A tryptophan in a loop is the landmark of this site on the Mind bomb SH3 repeat domain-containing protein, here paired with an 85-residue minibinder. Every structure and binding outcome below is computed rather than measured.

Target: MKRKNCVAGQCVQVKKKEQTNGWFQARYRGQFGIIKYLDDDGDVHVEFGDGSQDWGKPHELKKVQGDAS

Starting binder: SEPRRRMRRIAEEAARALGQDLSDEEYYELIPEYANNILQFLIAIGAPPARIMRTKREMKRAKDENKDPRVVLRKVYEIMLRVLQ

This is the structural model for those sequences.
Amino acid sequence: MKRKNCVAGQCVQVKKKEQTNGWFQARYRGQFGIIKYLDDDGDVHVEFGDGSQDWGKPHELKKVQGDAS
Amino acid sequence: SEPRRRMRRIAEEAARALGQDLSDEEYYELIPEYANNILQFLIAIGAPPARIMRTKREMKRAKDENKDPRVVLRKVYEIMLRVLQ
């Protein structure tokens, strides 16, 4: 996923395959979440359906069809 | 406090993992989990955002600089002990 598209409220899916230099926990692979924010290091913080949060690199995420409205 | 008790239990789990002969893949899978636990702990105790960011950067550097995931996990464990002080 491109960094410019990592905006708060965007629905994403964590990629199912392990990604190079990835930081999302393995339990989230394939899971859907909502981007909360992009931090100063360019890491994307995501909240998942159970209310838990994780962070990782934009390239670990796929944009879900973006009807956030 | 509840955050400190949880972090202490997690540190005990990390210490046990370091004492085992896990595969590299198994150690690699633990690193993001423990890193997230450390950051959630710092958030829960109200640590300044700058401290949280520095701690995250320290863990990323440990992973970037070390080929052996057991060494990376040991460094993450040392951070657990430091934040518990």

The binder's second and third helices meet that tryptophan, target W23, along with target W55, Q25 and the acidic cluster D39, D41 and D43. All edits are to the binder, and each variant is made from and compared with the incumbent, the best design so far.

What does N36K/K63R do? Predicted affinity increases greatly, and both edits are kept. On helix 2, N36 rests against target Q25, while K36 also reaches W55, pairs with D54 and hydrogen-bonds to the W23 and W55 backbones. On helix 3, R63 retains contact with target G22 and W23 and adds N21. The lysine's reach and charge plausibly help, though neither edit is isolated.

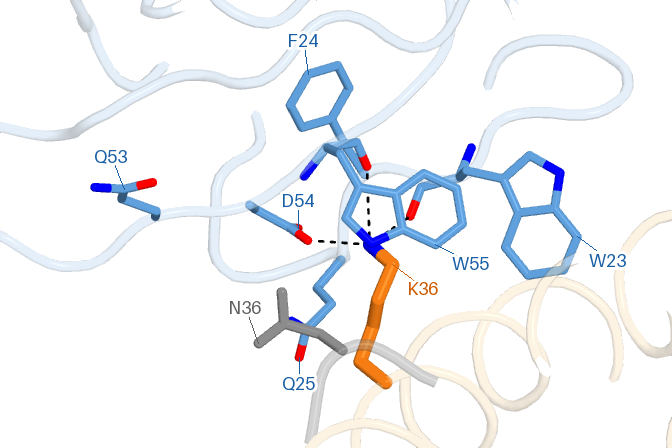
N36K beside target W23, D54 and W55, with the old side chain gray, the new one orange and target residues blue. The close-ups each come from a single predicted structure, whose polar contacts are dashed; the description keeps to bonds found in a majority of the models.

How does P32L/K56R fare? It is a far poorer predicted binder, with no reliable placement. In the incumbent, P32 lies against target W23, and K56 on helix 3 pairs with target D39 and D43. Arginine preserves the charge, so shape at either position may be the problem.

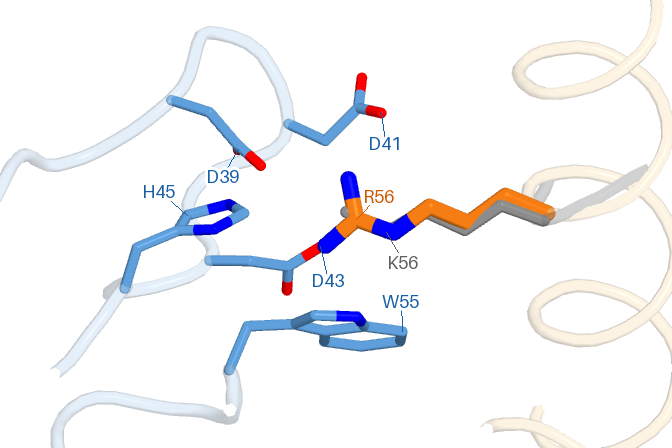
K56R overlaid on the earlier pose, near target D39, D41 and D43.

What about P32I/K36V/R63H? Predicted affinity decreases sharply, and the binding mode is uncertain. All three original residues contact target W23. Valine cannot supply K36's side-chain hydrogen bonds or salt bridge, a likely part of the cost.

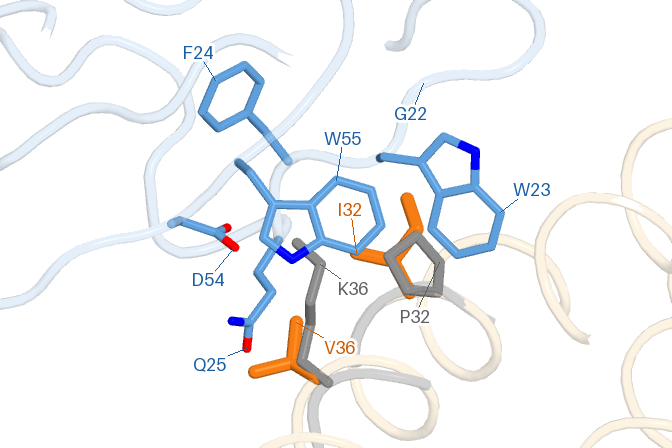
K36V and P32I on the earlier pose, near target W23, Q25 and D54.

Does Y28W/E33D/M59Q help? It is expected to reduce affinity greatly. Binder Y28 and E33 on helix 2 only graze target E18 and the Q25 to R27 stretch respectively, and M59 on helix 3 brushes target W23. The variant has no dependable pose, and such light contacts do not explain why.

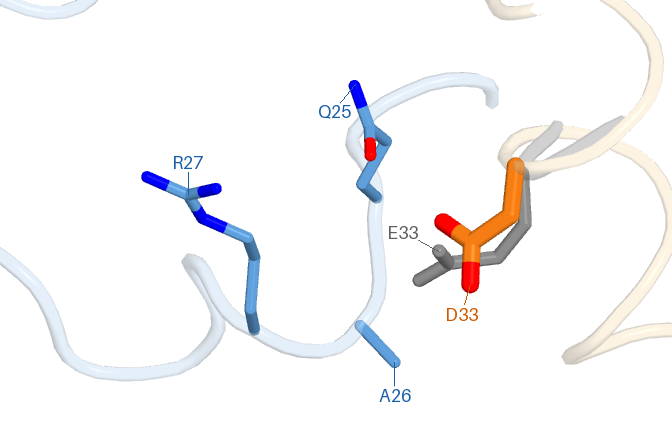
E33D beside target Q25, A26 and R27.

What follows from K36E/L39A/R63E? This variant is expected to be a much weaker binder and cannot be placed reliably. E36 would bring negative charge toward target D54, A39 on helix 2 would cover less of target W55, and E63 replaces the arginine at the target's W23 loop. Any of these could contribute.

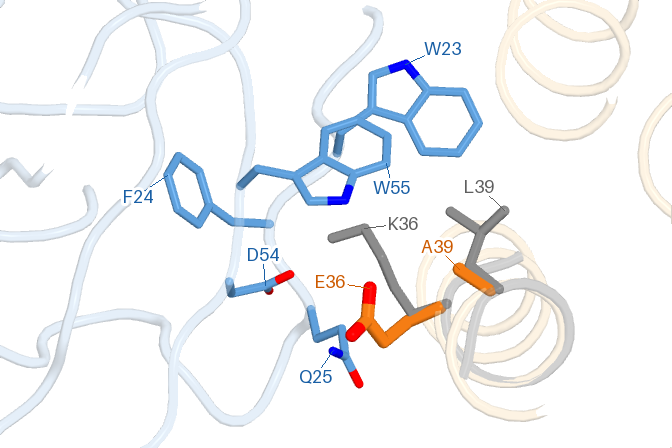
K36E and L39A on the earlier pose, near target D54 and W55.

How does Y28R/K36N compare? It is a poorer predicted binder. R28 finds no lasting partner, and N36 trades the lysine's network for a hydrogen bond to the target's Q53 backbone. That loss probably outweighs gains elsewhere, including a salt bridge from binder K56 to target D41.

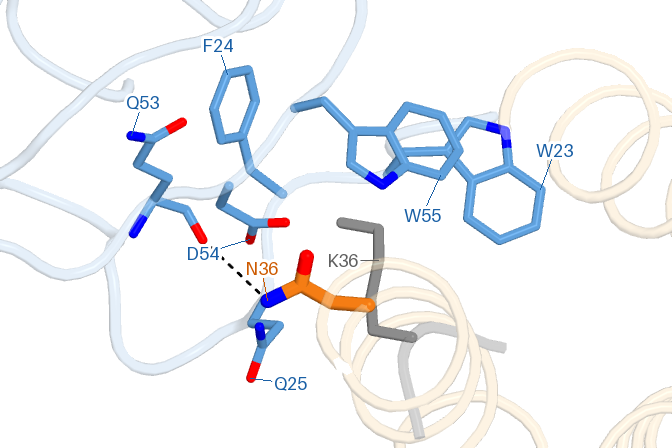
K36N among target W23, Q53, D54 and W55.

What happens with Y28F/K56I/K60R? Predicted affinity decreases steeply, leaving no trustworthy pose. Isoleucine cannot make K56's salt bridges to the target's aspartates, which may be the main cost. However, K60 on helix 3, which contacts target W23, W55 and D43, also changes shape, and position 28 loses its hydroxyl.

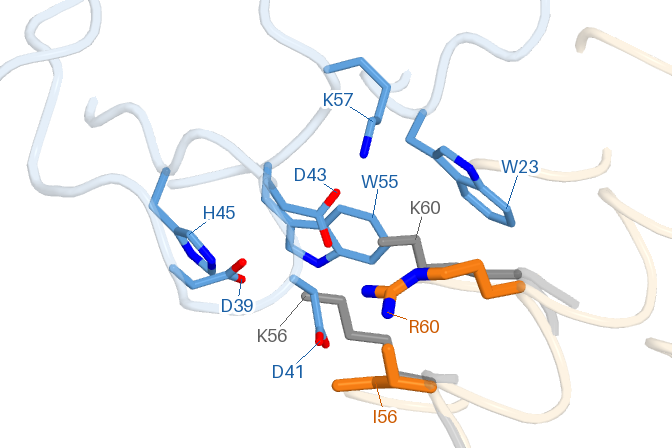
K60R and K56I on the earlier pose, near target W23, D39, D43 and W55.

And with P32I/K56Q? The pair is expected to reduce affinity greatly, and placement is unresolved. Glutamine offers the target's acidic cluster no positive charge, while isoleucine may fit target W23 less well than proline's compact ring.

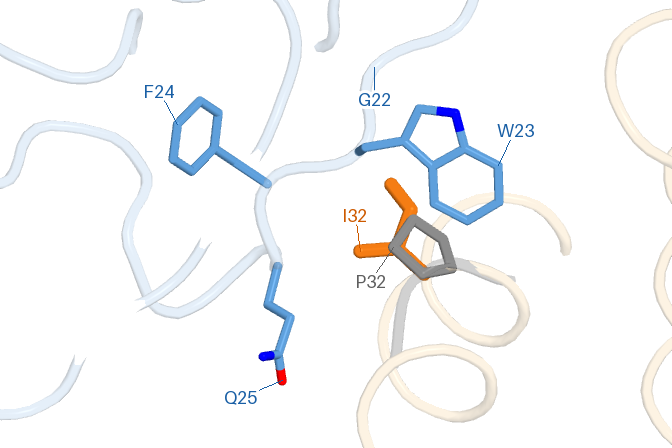
P32I on the earlier pose, beside target W23 and Q25.

What is the effect of A35L/R63M? The result is a much poorer predicted binder without a settled pose. A35 on helix 2 sits against target W23, where leucine may crowd the ring. Methionine also cannot reproduce R63's hydrogen bond to the target's G22 backbone.

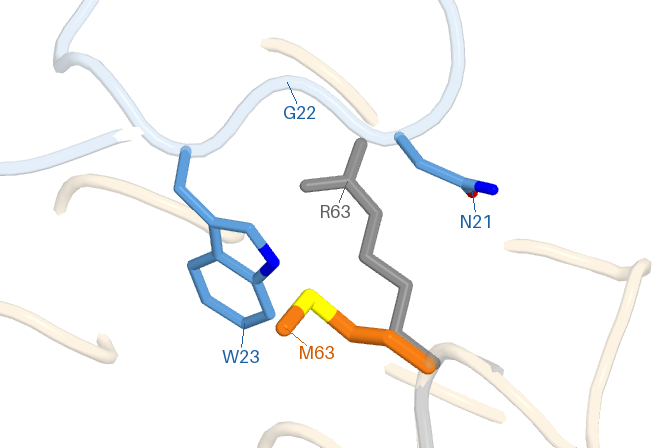
R63M on the earlier pose, by target N21, G22 and W23.

Does A35M/R57Y suit the site? Predicted affinity decreases greatly, and the new contacts are uncertain. A larger residue again replaces the alanine beside target W23, and tyrosine removes the helix 3 charge that pairs with target D41. Either could be responsible.

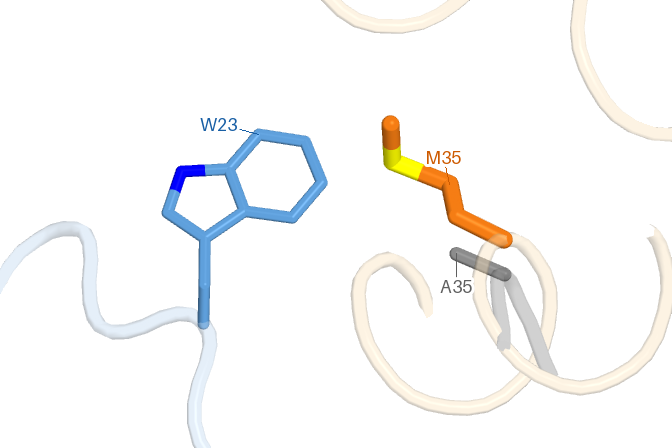
A35M next to target W23.

What comes of E29D/I45S/M59I? It is expected to be a stronger binder and becomes the incumbent. I59 rests against target W23, which methionine only brushes, so better nonpolar packing is a plausible cause. On helix 2, D29 preserves the salt bridge to target R29, and position 45 has no lasting target contact before or after. No edit can be credited alone.

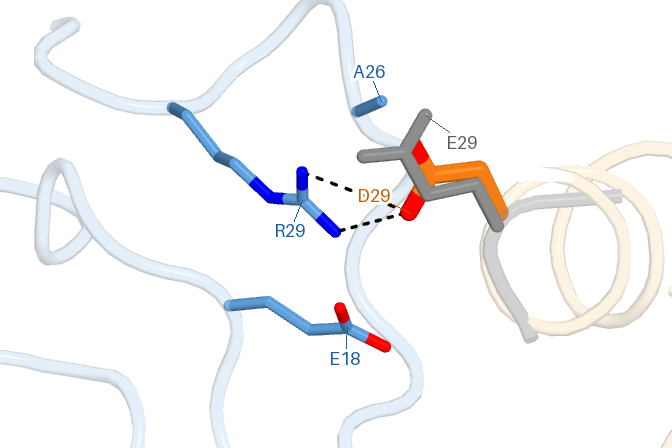
E29D near target E18, A26 and R29.

How about E25N/K36L/R63T? It is a far poorer predicted binder, with no credible placement. N25 on helix 2 removes a negative charge near target E18, but any relief seems outweighed by giving up K36's polar network and R63's reach to the target's W23 loop.

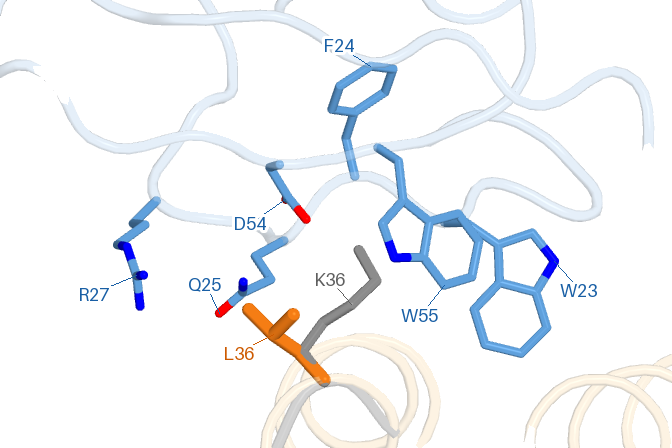
K36L on the earlier pose, near target W23, D54 and W55.

What does E33L/L39F change? Predicted affinity decreases greatly. Position 33 still only skims target Q25, and F39 meets target W55 as leucine does, but binder I31 loses contact with target W23. The bulkier ring may shift helix 2, although the contacts hardly explain so large a drop.

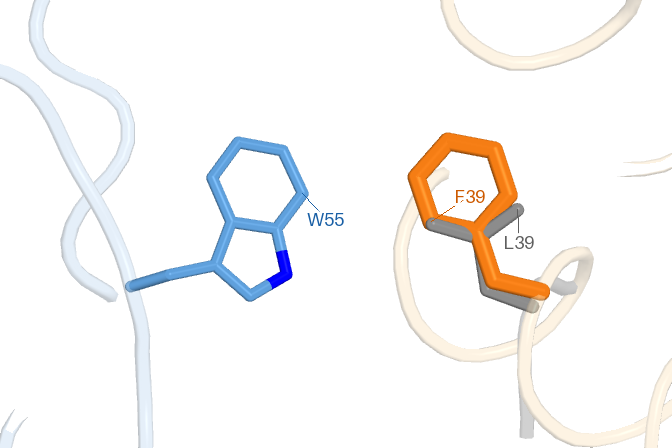
L39F beside target W55.

Where does K36Q/K60E land? It is expected to be a much weaker binder, and its pose is undetermined. The edits remove the positive partners of target D54 and D43, and glutamate may repel D43.

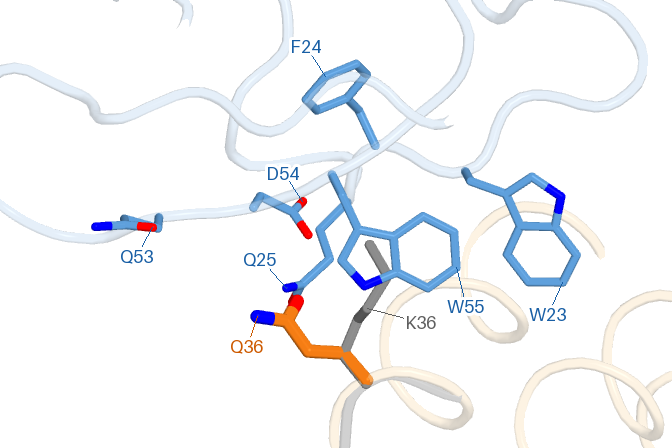
K36Q on the earlier pose, near target W23, D54 and W55.

How does E25M/R57K/K60E perform? These edits are expected to reduce affinity greatly. M25 touches target E18 and E60 pairs with target K57, but binder positions 56, 57 and 60 lose their bridges to target D39, D41 and D43 respectively. Although binder K56 picks up target D41, binder I31 and R63 slip off target W23. The new contacts appear to be a poor exchange.

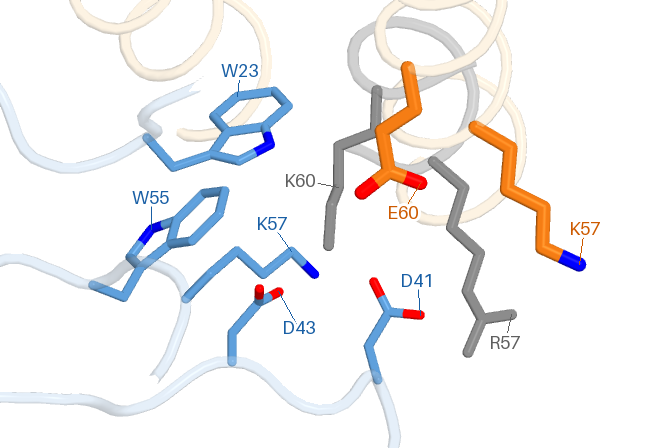
K60E and R57K near target D41, D43 and K57.

What does Y28R/M53R bring? Predicted affinity increases, and both edits are kept. R28 forms a salt bridge with target E18, which tyrosine only grazes, while R53 on helix 3 has no lasting partner. Binder P32 gains contact with target Q25, and binder K56 with target D41. The E18 bridge may help, but it is absent in Y28R/K36N, so it seems to depend on context.

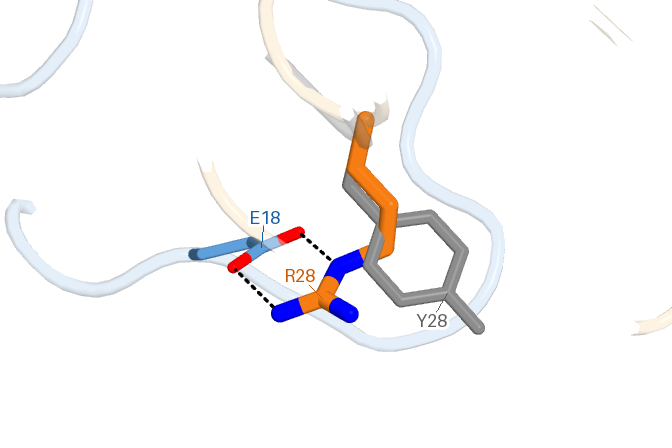
Y28R beside target E18.

The best predicted design overall carries Y28R/E29D/N36K/I45S/M53R/M59I/K63R: SEPRRRMRRIAEEAARALGQDLSDEEYRDLIPEYAKNILQFLIASGAPPARIRRTKREIKRARDENKDPRVVLRKVYEIMLRVLQ

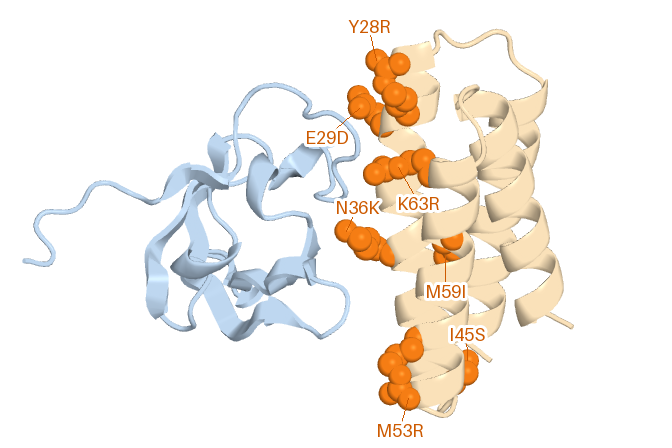
The final complex, with the target pale blue, the binder pale orange and side chains that differ from the start as orange spheres.

So what does this target want from a binder? The predictions favor closely fitted nonpolar side chains at its tryptophans: binder I31, P32 and I59 against target W23, a small A35 nearby, and binder L39 against target W55. Around these they favor long, positive side chains. Binder K36 joins target D54 and the tryptophan backbones, binder K56 and K60 engage the acidic cluster, and binder R63 hydrogen-bonds to the backbone of target N21 and G22. At the edge, binder R28 and D29 complement target E18 and R29.

The predictions disfavor variants that neutralize or reverse the charge at binder positions 36, 56, 60 or 63, replace P32, or enlarge A35 or L39. Since every variant combines edits, these preferences for individual positions remain inferences.